Designing a minibinder against Adineta phosphoglycerate mutase

A loop tryptophan stands out at this site on phosphoglycerate mutase from Adineta, offering a broad ring for packing and a backbone for hydrogen bonds. All structures and binding effects here are computed, and none has been measured.

Target sequence: MEVYLLRHAESEYNVDPVNNDFIDCSITSNGQQQAATLNVSQHSFDLILCSPLRRCRQTVDYSSLLQLSSNTKFEICYLLREQIKVKCDLLEGEQTDILIEESDESIEKRINELNEYLKTLKSTNFPNYKKILLVSHADFLWNLTSHKIENEKFGTWLNNCELIYWKTF

Starting binder, 73 residues: MSGFQFSSPEGRSRAELIEFADFVMRRGSAPDREALRSALSAPEPLREAARERLRREFGLSEEEIIFAAALAH

In silico complex, binder last:
């Protein structure tokens, strides 16, 4: 089961963090164009797992990812949300007077849960799920792809609307 | 590599800050990556220490730090 990663298109927060730190911010007009021009013609995904945050959902909606095959399944996966650092990382209804940032330990726990979920998908749905796409965020994907060498973490940082192969389960 | 250097000592363009963020996150040192990841929001004194490192090592203004960190998030 091959797993691919996509970072959401350019968001309002990415271009103006001072004025655009809104709960669950949107992609920009440039972000919409990035998503529309995303080259997915060589990928027929069986399942797309998408962060619940609007910028990820909009990246999928403005792309051709769901239009290439009627057999592609789409699911919201809360494990794929960004590491909470700013208001734009919050979902509606999570609003508080004080922003509670997400620790690296919380991210590691979510990564372990995601890996177990992907193993379960393989064991229950393979060969039906040959190619899986994860649509997520810069910090989460950096942590997901990271490994430790002598107490240092080394991850892959994706650009906006960058799609890469991660690994085969 | 000796690290990243800006072509201008002050008043960096958006394009220069994009190149900086890309360099730090892809090829930068572990302390520089951690500083950029912590500069938006971390419990004090960690956020200010991250911003101080970026000011000291790269000569960034507070506005430039926030913008570069947002590009990496």
């Amino acid at each position: 089961m091959e797993v691919y990663l996509l970072r959401h298109a350019e968001s309002e927060y990415n271009v103006d963090p001072v004025n655009n730190d809104f709960i669950d911010c949107s992609i920009t007009s440039n972000g919409q164009q990035q998503a529309a021009t995303l080259n997915v013609s060589q990928h027929s995904f069986d399942l797309i797992l998408c962060s619940p945050l609007r910028r990820c959902r909009q990246t999928v909606d403005y792309s051709s990812l769901l239009q290439l095959s009627s057999n592609t399944k789409f699911e919201i996966c809360y494990l794929l949300r960004e590491q909470i650092k700013v208001k734009c990382d919050l979902l509606e209804g999570e609003q508080t007077d004080i922003l509670i940032e997400e620790s690296d330990e919380s991210i590691e726990k979510r990564i372990n849960e995601l890996n177990e979920y992907l193993k379960t998908l393989k064991s229950t749905n393979f060969p039906n799920y040959k190619k899986i796409l994860l649509v997520s965020h810069a910090d989460f994907l950096w942590n997901l792809t990271s490994h430790k060498i002598e107490n240092e973490k080394f991850g892959t940082w994706l650009n906006n609307c960058e799609l890469i192969y991660w690994k085969t389960f | 590599m000796s690290g990243f250097q800006f072509s201008s000592p002050e008043g960096r363009s958006r394009a220069e800050l994009i190149e900086f963020a890309d360099f730090v996150m892809r090829r930068g040192s572990a302390p520089d990556r951690e500083a950029l990841r912590s500069a938006l929001s971390a419990p004090e004194p960690l956020r200010e220490a991250a911003r101080e490192r970026l000011r000291r090592e790269f000569g960034l203004s507070e506005e430039e730090i926030i913008f570069a960190a947002a590009l990496a998030h």

That tryptophan, the target's Trp157, meets the binder's first and fourth helices. Each step makes replacements in the running best, initially the starting binder, and is compared with it.

Step 1. Arg14Lys/Met25Tyr/Phe67Tyr alters two binder helices. In helix 1, Arg14 hydrogen-bonds to the target's Val15 backbone and Met25 rests on Trp157; in helix 4, Phe67 grazes target Asn14, Val15 and Pro17. The variant ranks worse and is dropped. It has no reliable modelled placement, and no single replacement can be blamed.

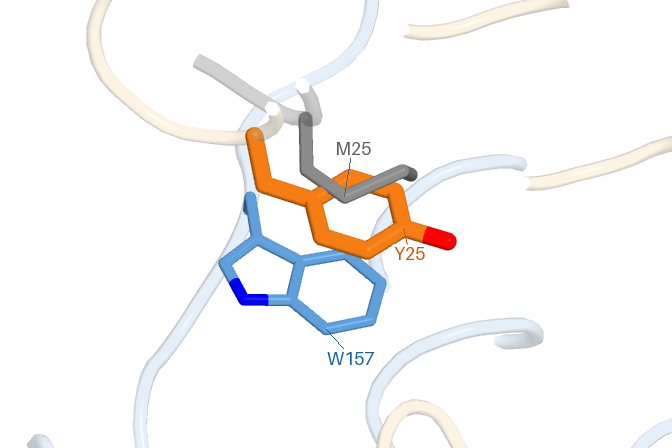
Binder Met25Tyr beside target Trp157, with the old side chain gray, the new one orange and the target blue. These views use one predicted model apiece and draw its polar contacts as dashes; the text follows the consensus of the predictions, so the two can differ.

Step 2. His73Arg changes the binder's last residue, which lies against target Glu82, Lys85 and Asp89 and hydrogen-bonds to Asp89 and Asp139. Predicted affinity is lower, so histidine stays. Arginine would seem to suit these acidic neighbours, but its position is too uncertain for contacts to explain the result.

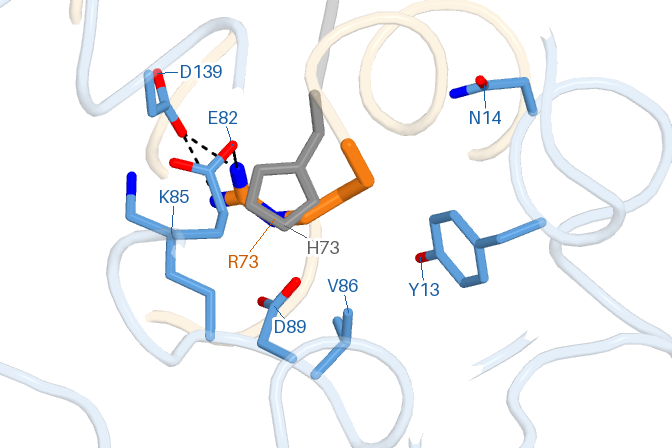
Binder His73Arg among target Glu82, Lys85, Asp89 and Asp139.

Step 3. Leu40Lys/Ala42Ser/Ala72Met changes a loop and helix 4. Leu40 touches target Tyr13, while the backbones of Ala42 and Ala72 hydrogen-bond to target Glu101 and Trp157, respectively. The set is predicted to be harmless, ranking about the same, and is not kept. Lys40 and Ser42 add hydrogen bonds to Tyr13 and Glu101, and Met72 trades the backbone bond for packing on Trp157. Losses elsewhere, including binder His73's bond to target Asp139, may offset the gains.

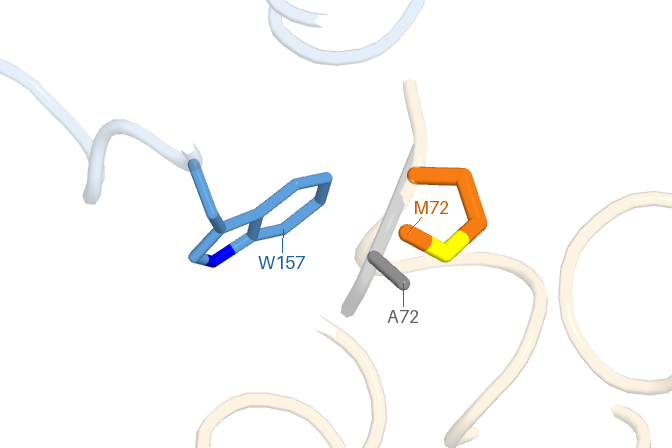
Binder Ala72Met next to target Trp157.

Step 4. Ala70Phe enlarges a helix 4 residue that sits against target Tyr13 and Pro17, its backbone hydrogen-bonded to Asn14. The modelled interaction gets weaker, and alanine remains. No dependable pose emerges; a space that suits a methyl group probably cannot hold an aromatic ring.

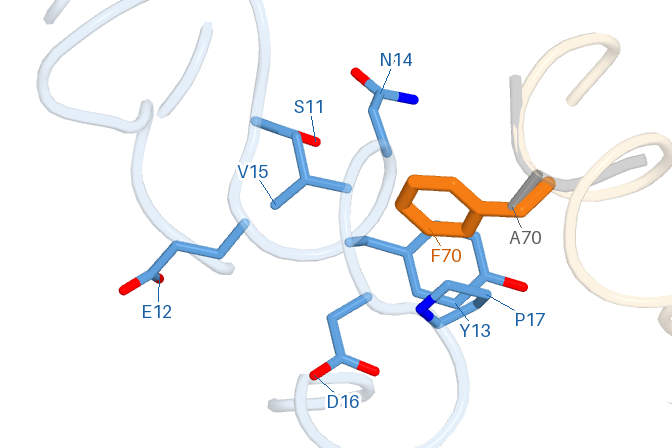
Binder Ala70Phe, laid onto the earlier pose, near target Tyr13, Asn14 and Pro17.

Step 5. Leu40Tyr replaces the loop leucine that leans on target Tyr13. This is predicted to be harmful and is set aside. The new contacts are uncertain. Since flexible lysine was tolerated within step 3, tyrosine's rigid bulk may be the difficulty.

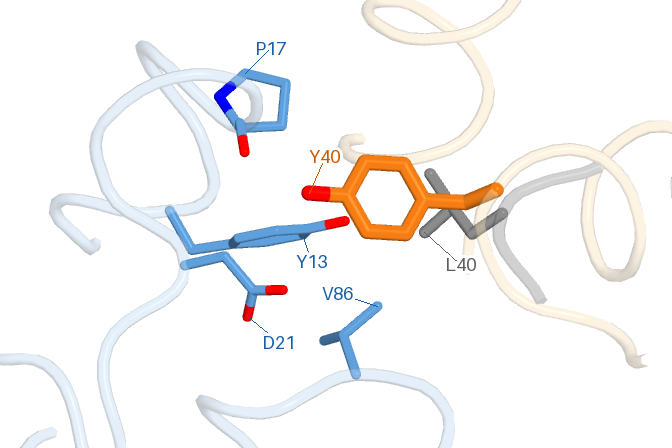
Binder Leu40Tyr, laid onto the earlier pose, near target Tyr13, Pro17 and Val86.

Step 6. Met25Val puts a short, branched side chain where methionine reaches from helix 1 to target Trp157. The design ranks worse, so Met25 stays. With no trustworthy pose, the reason is tentative: valine may fall short of the ring, and it generally favors helices less than methionine does.

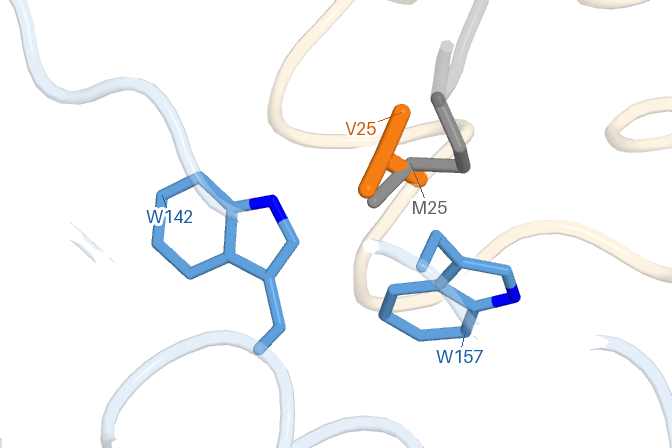
Binder Met25Val with target Trp142 and Trp157.

Step 7. Ala42Thr changes the loop alanine whose backbone hydrogen-bonds to target Glu101. Predicted affinity is higher, and this becomes the running best. Thr42 keeps the same bond, while binder Arg14 exchanges its bond to target Val15 for a salt bridge with Glu10. The local contacts do not explain the gain, though a branched side chain might steady the loop.

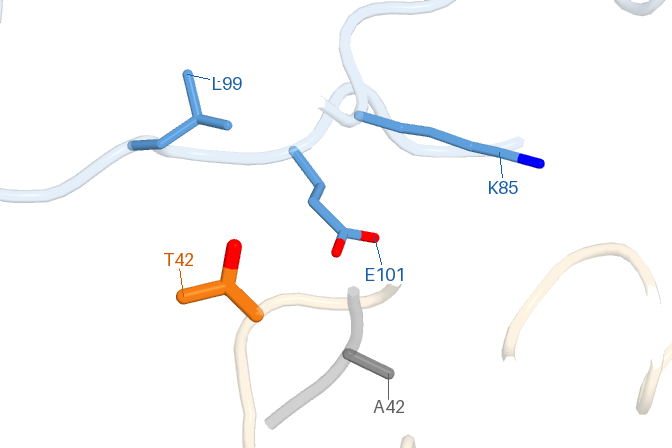
Binder Ala42Thr near target Lys85, Leu99 and Glu101, with the old binder laid onto the new pose.

Step 8. Ser2Arg/Ser29Arg/Leu71Lys adds three positive charges. Neither loop serine has a lasting target contact, while the backbone of Leu71, in helix 4, hydrogen-bonds to target Arg7. The modelled interaction gets much weaker, and the set is dropped. No clear placement results. Repulsion between Lys71 and Arg7 is plausible, but the new arginines could also contribute.

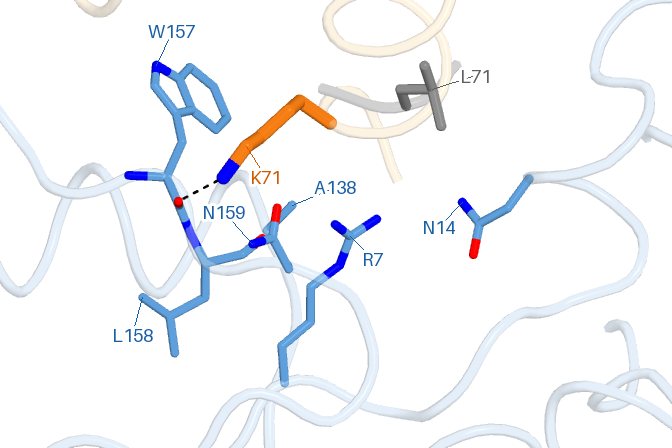
Binder Leu71Lys near target Arg7, Asn14 and Trp157.

Step 9. Phe6Pro/Ala72Met/His73Ser alters both ends of the binder. Phe6, in a loop, has no regular target partner; Ala72's backbone bonds to target Trp157, and His73 engages target Glu82, Lys85, Asp89 and Asp139. The variant ranks worse and is discarded. Pro6 stays unengaged, Met72 lies on Trp157, and Ser73 touches target Tyr13 and makes a backbone bond to His8. Losing the acidic partners is a likely cause, although serine is not tested alone.

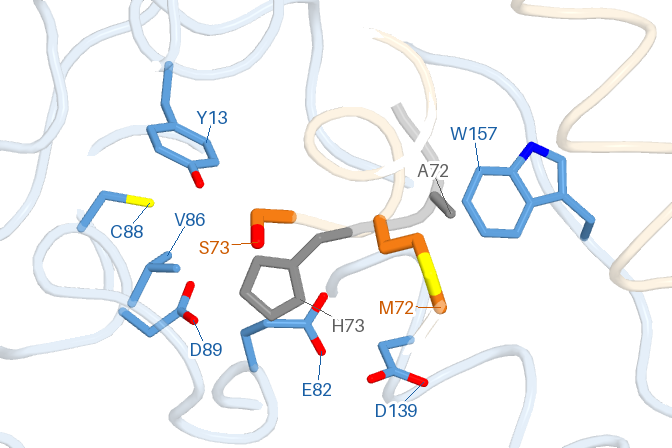
Binder Ala72Met/His73Ser with target Tyr13, Glu82, Asp89, Asp139 and Trp157.

Step 10. Leu71Gln puts a neutral amide at the helix 4 position whose backbone bonds to target Arg7. The design ranks far better and becomes the running best. Gln71 keeps that bond and adds one to the backbone of target Asn14, which leucine's side chain cannot make. This polar match probably outweighs the contacts lost between binder Met25 and target Trp142, and between binder Arg37 and target Asp104.

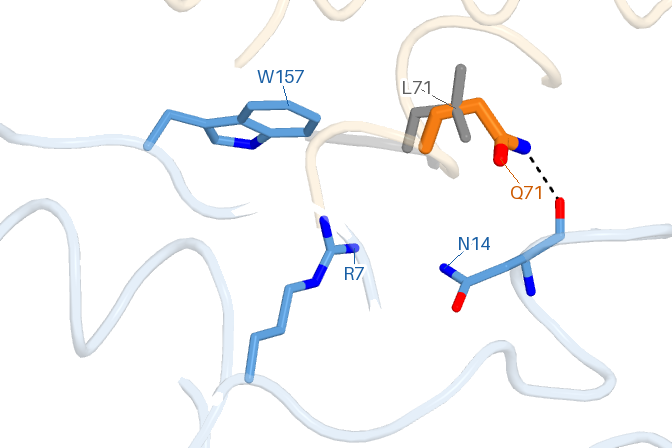
Binder Leu71Gln among target Arg7, Asn14 and Trp157.

Step 11. Asp22Val/Phe67Tyr/Ala72Lys changes helices 1 and 4. In the running best, Asp22 rests on target Trp157 and Phe67 on target Val15, while Ala72 only brushes target Arg7, Ala138, Asp139 and Trp157. Predicted affinity is much lower, and nothing is kept. The complex is poorly defined. Lys72 might be crowded or repelled near Arg7, but Phe67Tyr, also present in step 1, is another suspect.

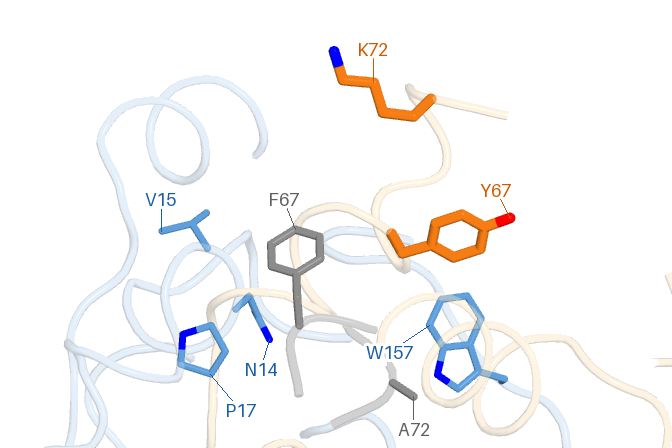
Binder Phe67Tyr/Ala72Lys, laid onto the earlier pose, near target Asn14, Val15, Pro17 and Trp157.

Step 12. Arg26Lys/Ile66Val/Ala70Leu involves the same helices. Arg26 lies against target Trp157, bonds to its backbone and forms a salt bridge with Glu162. Ile66 and Ala70 both touch target Pro17, and Ala70 also meets Tyr13 and Asn14. The set is predicted to be very harmful and is dropped. No convincing pose is found. Lysine may not reproduce arginine's combined contacts, and Leu70 may be too bulky, echoing step 4.

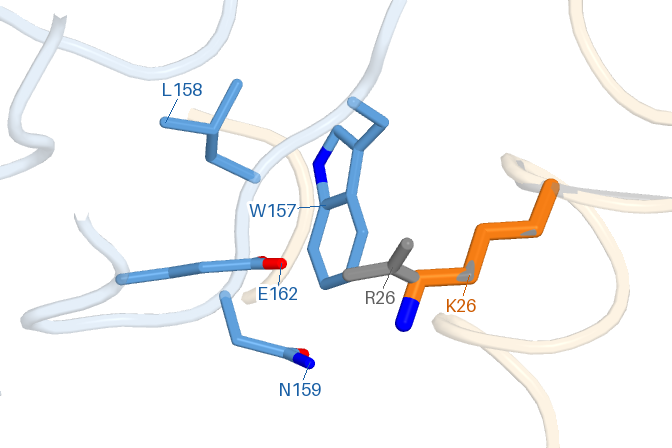
Binder Arg26Lys, laid onto the earlier pose, near target Trp157 and Glu162.

Step 13. His73Met puts a nonpolar chain where the terminal histidine hydrogen-bonds to target Asp89 and Asp139. The modelled interaction gets far weaker, so histidine stays. Met73 nestles against target Tyr13, Lys85 and Val86 and makes backbone bonds to His8 and Asn14. These contacts apparently cannot compensate for losing the bonds to the aspartates.

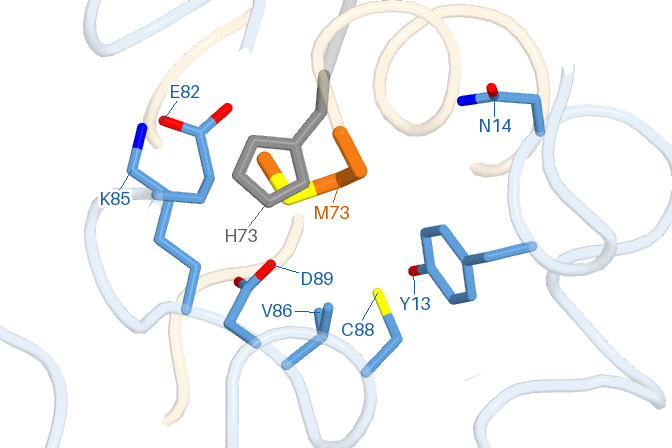
Binder His73Met among target Tyr13, Lys85, Val86 and Asp89.

Step 14. Arg33Ala/Arg37Lys/Ile66Leu changes two helix 2 arginines and the isoleucine on target Pro17. Arg33 skims target Trp142, Lys153 and Phe154, whereas Arg37 bonds to target Gln83 and Lys85, pairs with Asp139 and lies on Trp142. The variant ranks far worse and is discarded. Lys37 retains only its backbone bond to Lys85, Ala33 has no stable contact, and Leu66 hardly reaches Pro17. Losing Arg37's network is the likeliest cause, though it is not isolated.

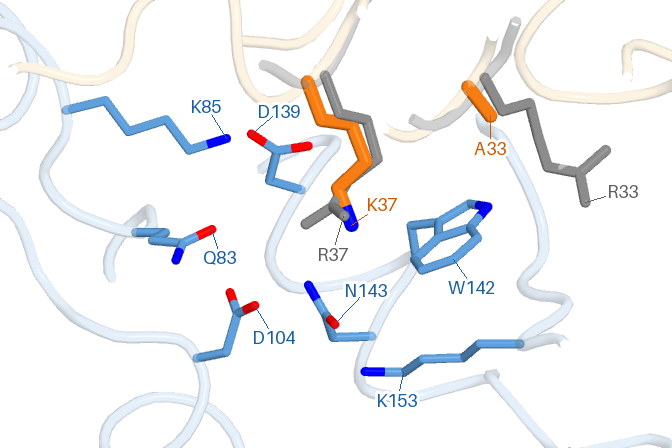
Binder Arg33Ala/Arg37Lys with target Gln83, Lys85, Asp139 and Trp142.

Step 15. Asp22Glu/Pro43Arg/His73Arg changes the helix 1 aspartate on target Trp157, a loop proline grazing target Glu101, and the histidine bonded to target Asp89 and Asp139. The set is predicted to be helpful and becomes the running best. Glu22 stays on Trp157 and adds a hydrogen bond to target Asn159, while Arg43 only grazes Glu101. Arg73 forms salt bridges with target Glu82, Asp89 and Asp139 and hydrogen bonds with His8 and Gln83, despite the like charge of nearby Lys85. Because His73Arg alone ranked worse in step 2, its fit may depend on Thr42, Gln71 or the accompanying replacements, and it cannot take sole credit.

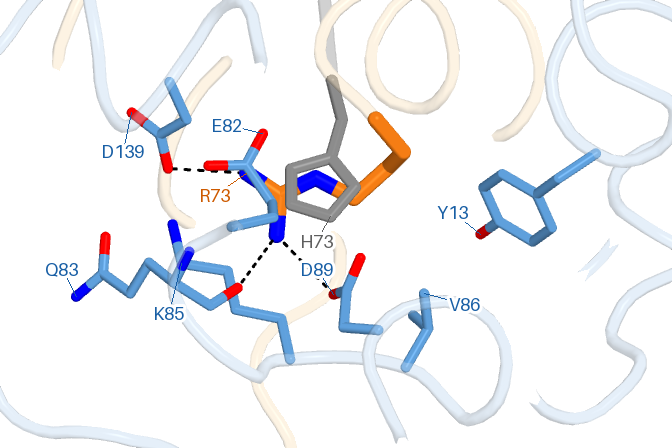
Binder His73Arg among target Glu82, Gln83, Lys85, Asp89 and Asp139.

The overall best carries Asp22Glu/Ala42Thr/Pro43Arg/Leu71Gln/His73Arg. It ranks far better than the start, and its interface is predicted with confidence.

Final sequence: MSGFQFSSPEGRSRAELIEFAEFVMRRGSAPDREALRSALSTREPLREAARERLRREFGLSEEEIIFAAAQAR

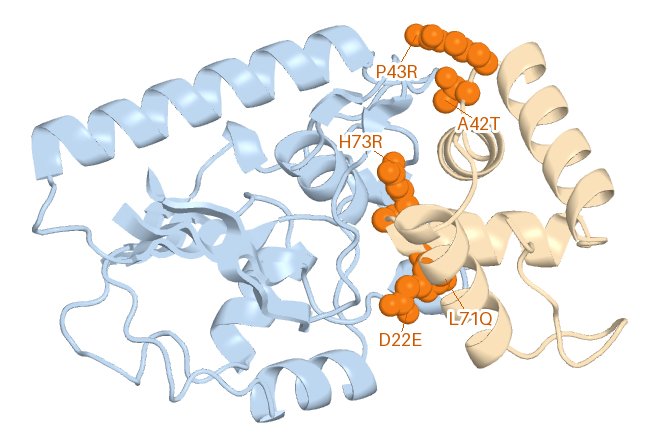
The whole final complex, with the target pale blue, the binder pale orange and side chains that differ from the start as orange spheres.

The predictions favor a binder whose tail matches the target's polar groups. The clearest preference is glutamine at binder position 71, bonding to the target's Asn14 backbone. Position 73 does best with a hydrogen-bond donor that reaches the target's acidic cluster: histidine, or arginine in the final combination. Position 70 favors small alanine against target Tyr13 and Pro17, and the loop favors leucine at 40 and threonine at 42.

Around target Trp157, the best model places binder Glu22, Met25 and Arg26, while binder Arg37 links target Gln83, Asp104, Asp139 and Trp142. Of these four binder positions, only 25 is tested alone. The predictions disfavor aromatic bulk at binder positions 40 and 70, valine at 25 and methionine at 73. Less certainly, since the evidence comes from combined replacements, they also disfavor serine at 73 and lysine at 26, 37, 71 or 72.